Sequence changes in a minibinder against CheD

The target was the probable chemoreceptor glutamine deamidase CheD from Eubacteriales.

Target sequence: MAQKIVEIADLKTGGKNDELVTYALGSCVGICMYDEGLHIGGLLHAMLPDAYAGSMEHMDGRRDMCPERYVNTGIERLYKTLCVRGADSGNLKVKIIGGANMFSFDFSDKNMDIGTQNVIQSKRILSEMGIPVVAQMTGGTVGRTIKFYPGDARVEISATDGTKHII

Starting binder sequence: SDRETFMELVRQMEEVIAAFRRGQITKDQFEVAFYELLYNASLYFAGNPERRAMMREQFDEMDRALEEAAAQ

Co-folded model of the target and the binder:
Amino acid sequence: MAQKIVEIADLKTGGKNDELVTYALGSCVGICMYDEGLHIGGLLHAMLPDAYAGSMEHMDGRRDMCPERYVNTGIERLYKTLCVRGADSGNLKVKIIGGANMFSFDFSDKNMDIGTQNVIQSKRILSEMGIPVVAQMTGGTVGRTIKFYPGDARVEISATDGTKHII
Amino acid sequence: SDRETFMELVRQMEEVIAAFRRGQITKDQFEVAFYELLYNASLYFAGNPERRAMMREQFDEMDRALEEAAAQ
Repeated sequence: MAQKIVEIADLKTGGKNDELVTYALGSCVGICMYDEGLHIGGLLHAMLPDAYAGSMEHMDGRRDMCPERYVNTGIERLYKTLCVRGADSGNLKVKIIGGANMFSFDFSDKNMDIGTQNVIQSKRILSEMGIPVVAQMTGGTVGRTIKFYPGDARVEISATDGTKHII
Repeated sequence: SDRETFMELVRQMEEVIAAFRRGQITKDQFEVAFYELLYNASLYFAGNPERRAMMREQFDEMDRALEEAAAQ
């Protein structure tokens, strides 16, 4: 069993004998995408809903160079990466974890619920791509660490309140 | 008002940078906070280059602090 750590604004893929781990999902979302028949999958740790929102591209030129930071471009990249590795686009399924309101700065009138928007945007783009979301553990006020196993598609979730789940 | 929103964004950016430099938040926490502030600013100033230009110095300073965090 090889463990691969997925950092914030990053993605990694793995196969039957891999464990994909990402820590500290607050408002960020963990997207676990997989092909059950081939026992391959990937985990994306995205921070923000939309790479093209407002003037993000023009305010920080580095944003157009990091698709994984955003839900929409990150999911596209995860999808393409898995397809290059042999996944059948018609067999892909997703589990979504995260999107809490715990680690974001929420100062007065600038209240943007990034966590909720990350989840909404994830579901929107996956629906447009025809990829079903088959399980989720999203929202709330707890941080989450996940371990995703492409071999059997399970996601083990450890929350900051001490609870544990498998989906 | 635009002026009040601008000044509050500046204050929040300065506070996040200061918290990181004092060791009060981790590199990952700083990166998340930094990008959330930039995202909120981009939504607020969308389609208005003059408003974006008002924040240039703050964005440059946050960019420098992000580079410091990435070097750790």

All structures and effects on binding described here were computed from models of the interface, and none was measured.

1. With T to V at position 5 and E to M at position 36, the complex was predicted to be about as tight as the starting one. Position 5 had no stable contact either way. Binder M36 gave up the glutamate's hydrogen bond to target S27 but lay against S27 and I114, suggesting that the bond was dispensable. The starting sequence remained the working design.

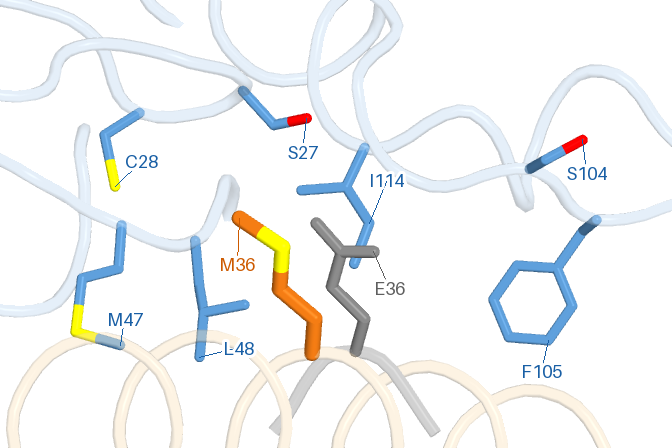
E to M at position 36 near target S27 and I114, with the old side chain gray, the new one orange and target residues blue. The close-ups each come from a single predicted structure, whose polar contacts are dashed; only those that persist from model to model count as bonds in the text.

2. Following F to P at position 34, Y to F at position 39 and R to E at position 52, the binder was expected to bind less tightly. Binder Y39 had rested on target L48, P49, A53 and I114, and R52 on target S55, but the mutant could not be placed reliably. Proline may have disrupted helix 2, although its effect was not isolated.

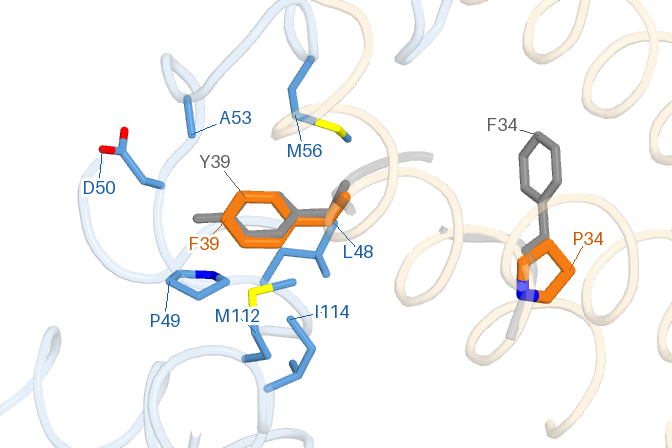
Y to F at position 39 and F to P at position 34, with target L48, P49, A53 and I114.

3. The mutant with Q to I at position 12, A to Y at position 41 and S to L at position 42 was predicted to bind less tightly than the working design. Binder Q12 had touched target F107 and S42 had touched target M56, while A41 had no regular partner. No dependable pose emerged, so contacts could not explain the loss.

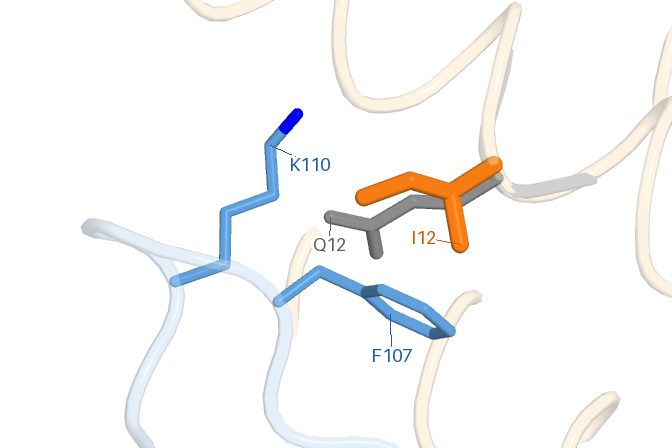
Q to I at position 12, overlaid on the earlier pose with target F107 and K110.

4. With F to A at position 45, the modelled complex held together far more tightly. Binder F45, in helix 2, had made no lasting contact, and A45 only grazed target S55. The binder shifted, however, bringing its L9 onto target F107, Y35 onto target L48 and R56 onto target M59, while N40 left target M112. Removing the bulky ring probably let the helices settle into a better position. This became the working design.

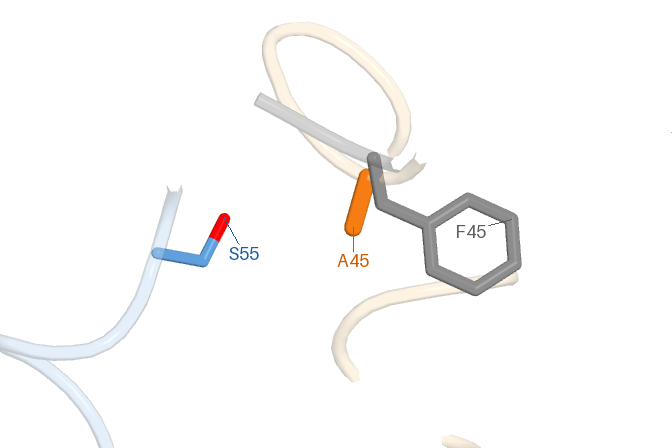
F to A at position 45 beside target S55.

5. After Y to M at position 39, Y to F at position 44 and F to Y at position 59, predicted binding was far weaker. Binder Y39 had nestled among target L48, P49, A53, M56 and I114, Y44 had hydrogen bonded to target S108, and F59 had just reached target M59. The mutant had no trustworthy pose. Losing the ring at 39 or the hydroxyl at 44 could have been responsible.

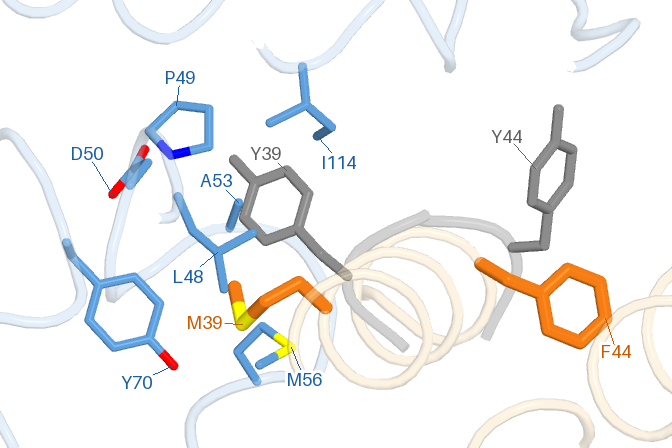
Y to M at position 39 and Y to F at position 44, overlaid on the earlier pose with target L48, P49, M56 and I114.

6. The mutant carrying D to Y at position 2 and D to F at position 60 was expected to bind far less tightly than the working design. These binder aspartates had formed salt bridges with target K110 and R62, respectively. Uncharged rings could not supply those pairings, which may be why no convincing arrangement was found.

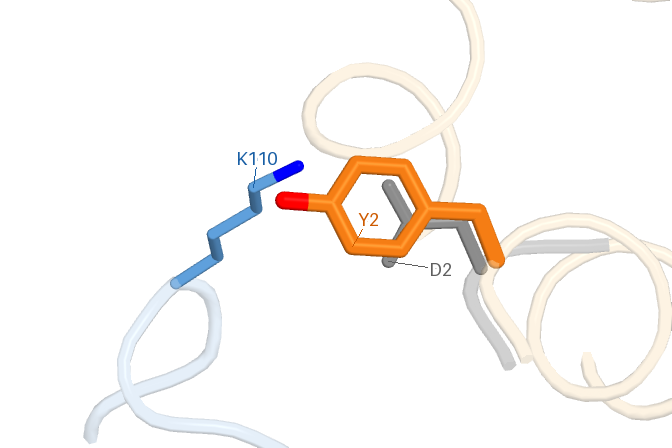
D to Y at position 2, overlaid on the earlier pose with target K110.

7. With L to R at position 9, L to M at position 38 and Y to F at position 39, the complex was computed to be less tight. All three kept their target partners: F107 for position 9, M56 and M59 for 38, and the pocket around L48 for 39. The contacts thus explained little, though a charge against target F107 or the missing tyrosine hydroxyl might have been costly.

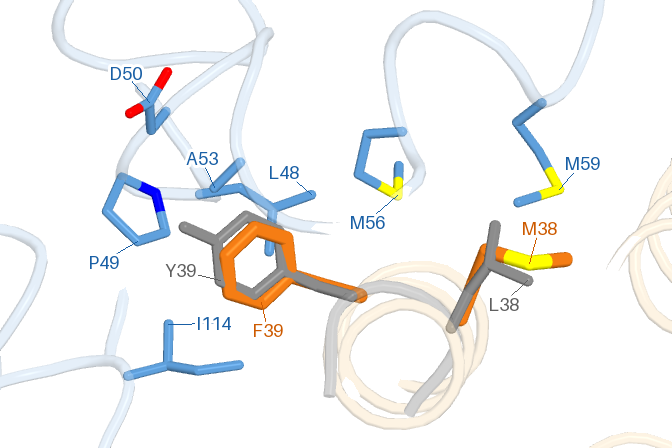
Y to F at position 39 and L to M at position 38, with target L48, P49, M56 and M59.

8. Following Y to W at position 35 and R to D at position 56, the binder was predicted to bind more tightly. In helix 2, W35 kept the tyrosine's contacts with target M47, L48 and R69, and its larger ring also reached target M56 and D60. In helix 3, R56 had put a positive charge beside target R62, whereas D56 made a salt bridge to it and a hydrogen bond to target H58. Broader packing and relief of repulsion were both plausible causes, and both mutations entered the working design.

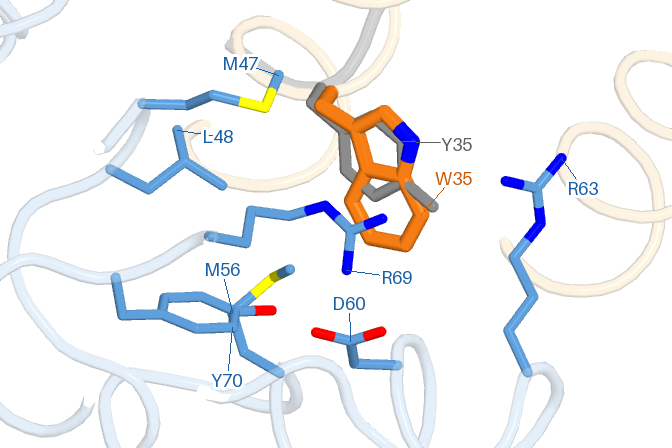
Y to W at position 35 among target M47, L48, M56, D60 and R69.

9. The mutant with D to E at position 56 and D to K at position 63 was expected to bind much more weakly than the working design. Binder E56 kept its charge but lost the links to target H58 and R62. Binder D63 had paired with target R63, while K63 merely brushed target D60. Reversing a charge near the target's arginines may have unsettled helix 3, but the two effects could not be separated.

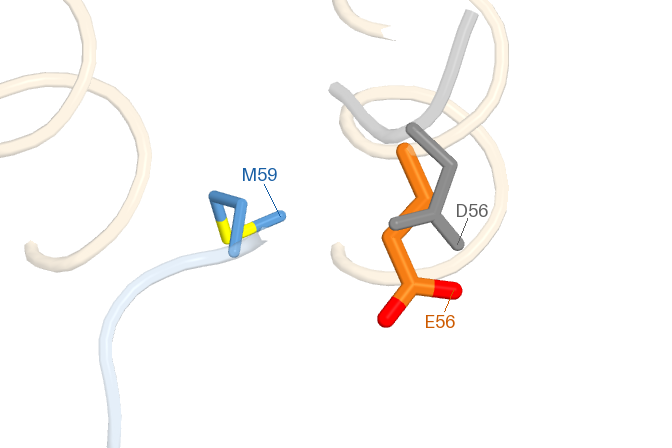
D to E at position 56 near target M59, with the old binder overlaid on the new pose.

10. With D to A at position 60 alone, the predicted complex was far weaker. The binder lost this residue's salt bridge to target R62 and moved, and its L9 and Q12 came away from target F107 and F105. That charge pair apparently helped hold the whole binder in place, with consequences as far away as helix 1.

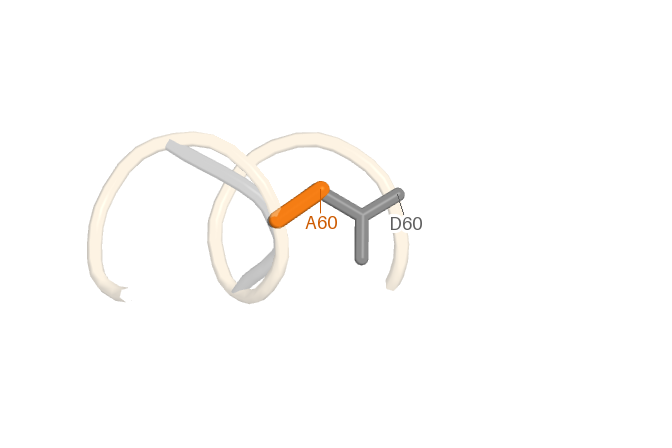
D to A at position 60, with the old binder overlaid on the new pose.

11. After A to L at position 45 and R to P at position 52, the binder was expected to hold the target less tightly. Its A45 had skimmed target S55 and R52 had leaned on target H58, but neither replacement kept a consistent contact. Binder D56 also lost its hydrogen bond to H58. Renewed bulk at 45 or a proline distorting helix 3 could have accounted for this.

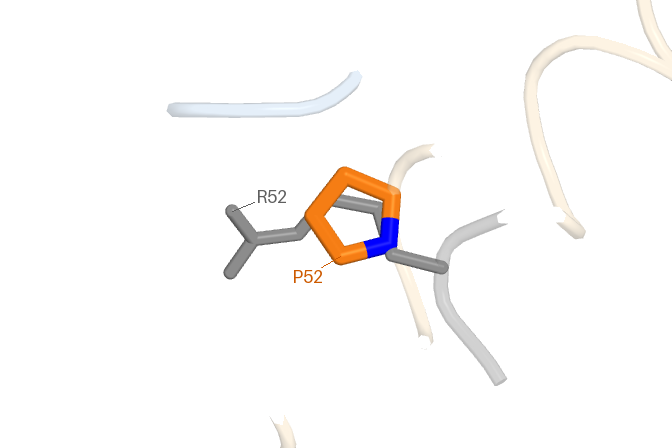
R to P at position 52, with the old binder overlaid on the new pose.

12. The mutant with M to I at position 62 and L to W at position 66 was predicted to bind far less tightly than the working design. Binder M62 had lain against target R63, a contact I62 lacked, and W66 touched R63 as lightly as the leucine had. Binder R52 also left target H58, and D56 lost its salt bridge to target R62, suggesting that the new shapes disturbed the seating of helix 3.

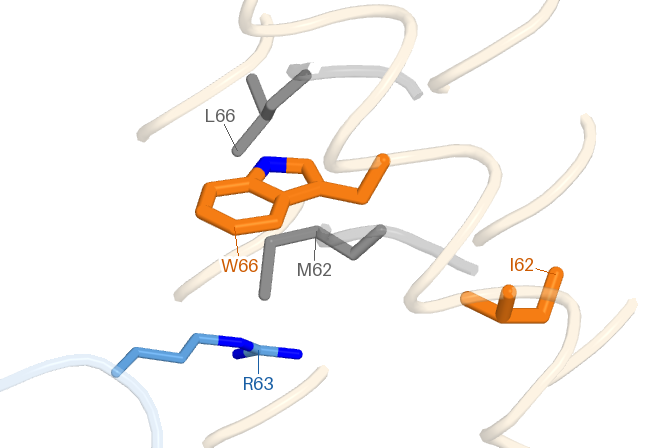
L to W at position 66 and M to I at position 62 near target R63, with the old binder overlaid on the new pose.

13. With W to Y at position 35 and Y to M at position 39, the complex was computed to be much weaker. No reliable pose was obtained. The mutations removed the broad ring of binder W35 along with Y39, which by now both filled its pocket and hydrogen bonded to the backbone of target D50. Earlier designs had docked with Y35, making position 39 the likelier cause.

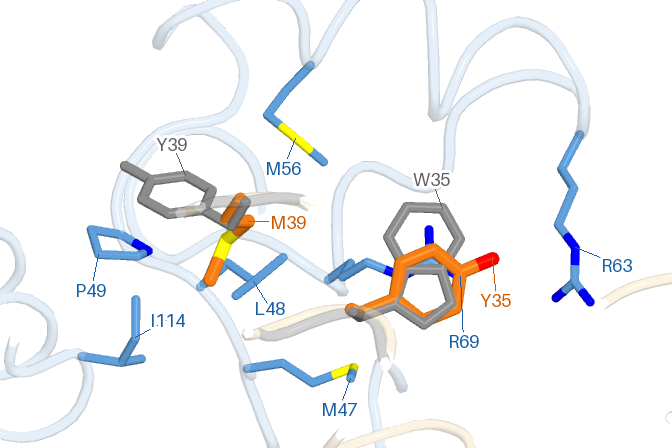
Y to M at position 39 and W to Y at position 35, overlaid on the earlier pose with target M47, L48, P49 and R69.

14. Following N to S at position 40 and L to Y at position 43, predicted binding stayed about the same. Binder N40 had contacted target M112, while the shorter S40 scarcely reached target I114. Binder Y43 sat on target A53 just as leucine had, so its extra size seemed to add little. Neither mutation was kept.

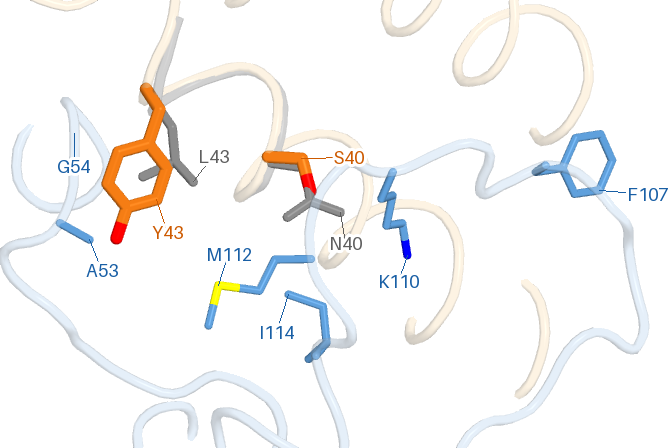
L to Y at position 43 and N to S at position 40, with target A53, M112 and I114.

15. The mutant with only Y to L at position 39 was expected to bind far less tightly than the working design. Its placement on the target was uncertain. Leucine had neither the tyrosine's flat ring for the pocket nor its hydroxyl for the backbone of target D50, so hydrophobicity alone appeared insufficient here.

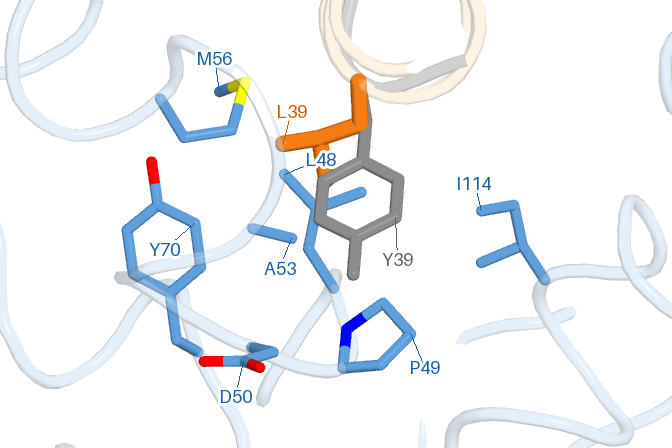
Y to L at position 39, overlaid on the earlier pose with target L48, P49, D50 and I114.

16. With N to L at position 40 and R to E at position 52, the modelled complex was tighter. Binder N40 had touched only target M112, whereas L40 fitted against F105, M112 and I114, a nonpolar patch that probably suited leucine better than an amide. Position 52 traded packing against target H58 for a hydrogen bond to target S55. Either could have supplied the gain, and both joined the working design.

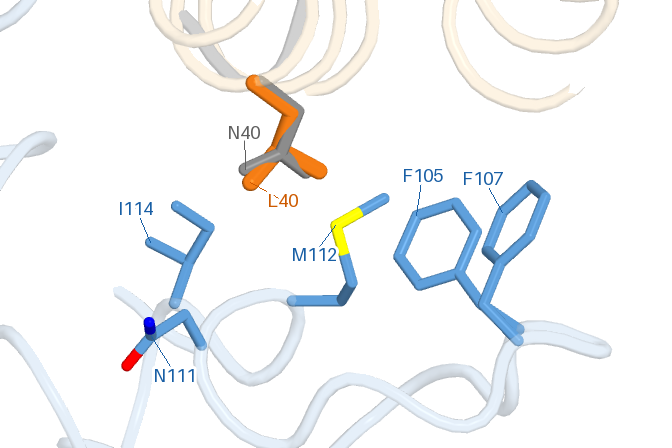
N to L at position 40 beside target F105, M112 and I114.

17. After Y to L at position 39 and M to W at position 55, the binder was predicted to bind far more weakly. It had no well-defined pose. Binder M55 had rested on target M59, and tryptophan may have crowded that spot, but the mutation at 39 had already caused a large loss by itself in mutant 15.

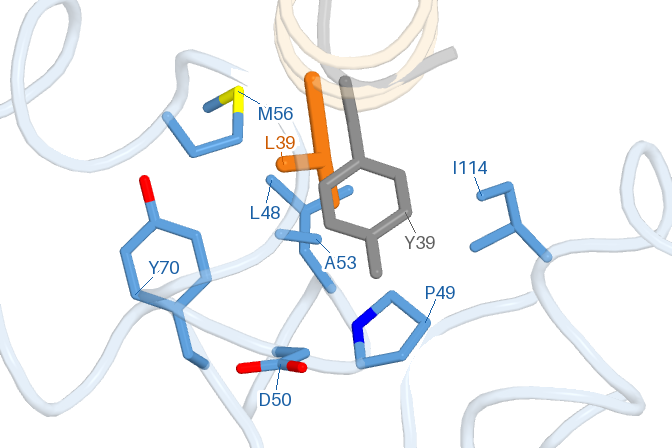
Y to L at position 39, overlaid on the earlier pose with target P49, D50, A53 and M56.

18. The mutant with E to T at position 36, M to L at position 55 and F to L at position 59 was expected to bind more tightly than the working design. Binder T36 lost the hydrogen bond to target S27, kept target I114 and gained target F103, perhaps fitting these nonpolar neighbors better than a charged residue. In helix 3, L55 stayed on target M59, and L59 kept target M59 and R63 while leaving R62. Binder E52 also settled against target S55 and M59. No single mutation could be credited, and all three were carried forward.

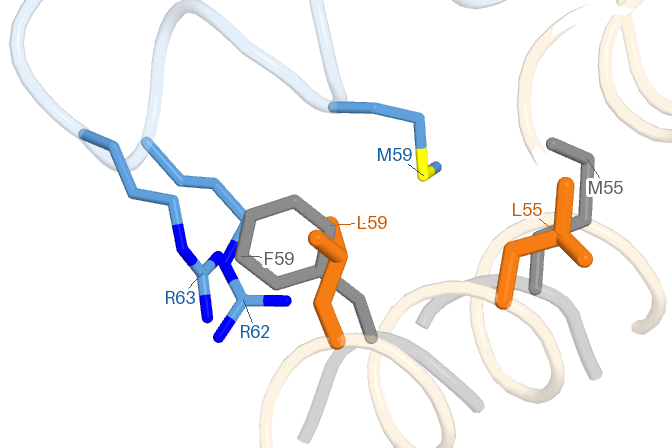
F to L at position 59 and M to L at position 55, with target M59, R62 and R63.

19. With Y to L at position 44 and D to F at position 56, the complex was predicted to be about as tight as before. Binder L44 lost the tyrosine's contact with target M112. Binder F56 gave up the aspartate's hydrogen bonds and salt bridge but spread across target H58, M59 and R62, so packing may have compensated for the polar links. The working design was unchanged.

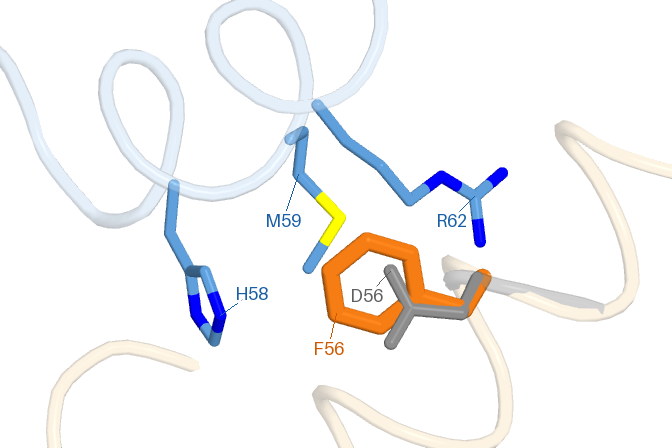
D to F at position 56 beside target H58, M59 and R62.

The best design overall was mutant 18, which had a confidently modelled interface and was predicted to bind far more tightly than the start. It differed from the starting binder by W35, T36, L40, A45, E52, L55, D56 and L59.

Final binder sequence: SDRETFMELVRQMEEVIAAFRRGQITKDQFEVAFWTLLYLASLYAAGNPEREAMLDEQLDEMDRALEEAAAQ

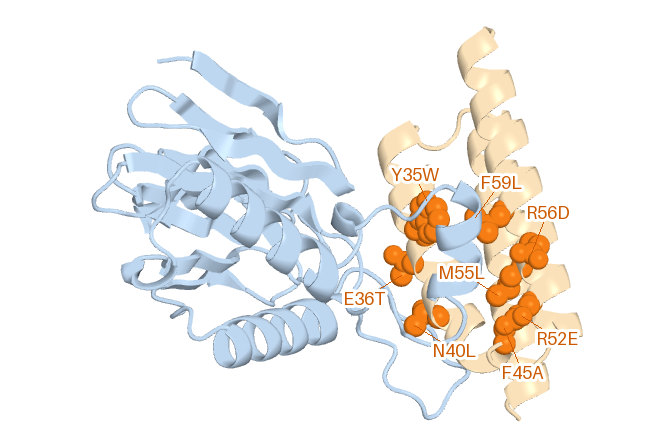
The whole final complex, with the target pale blue, the binder pale orange and side chains that differ from the start as orange spheres.

The predictions favored an interface built around binder helix 2. Tyrosine at 39 filled the pocket of target L48, P49, A53, M56 and I114 and bonded to the D50 backbone, and every mutant replacing it fared worse. A small residue at 45 gave a large gain on its own. Support for the neighboring choices came from combined mutations: a broad tryptophan at 35 against target M47, M56 and R69, and threonine at 36 and leucine at 40 against the nonpolar patch of target F103, F105, M112 and I114. Helix 1 covered target F105 and F107 with residues including Q12 and L9.

On helix 3, the predictions favored acidic residues at binder positions 60 and 63 opposite target R62 and R63, with the clearest evidence at 60. Position 56 accommodated aspartate or phenylalanine, leucines at 55 and 59 covered target M59, and glutamate at 52 bonded to target S55. Changes to avoid were replacing binder Y39, removing the acid at 60 and restoring bulk at 45. Prolines within the helices and positive charges facing the target's arginines also looked unfavorable, though neither was tested alone.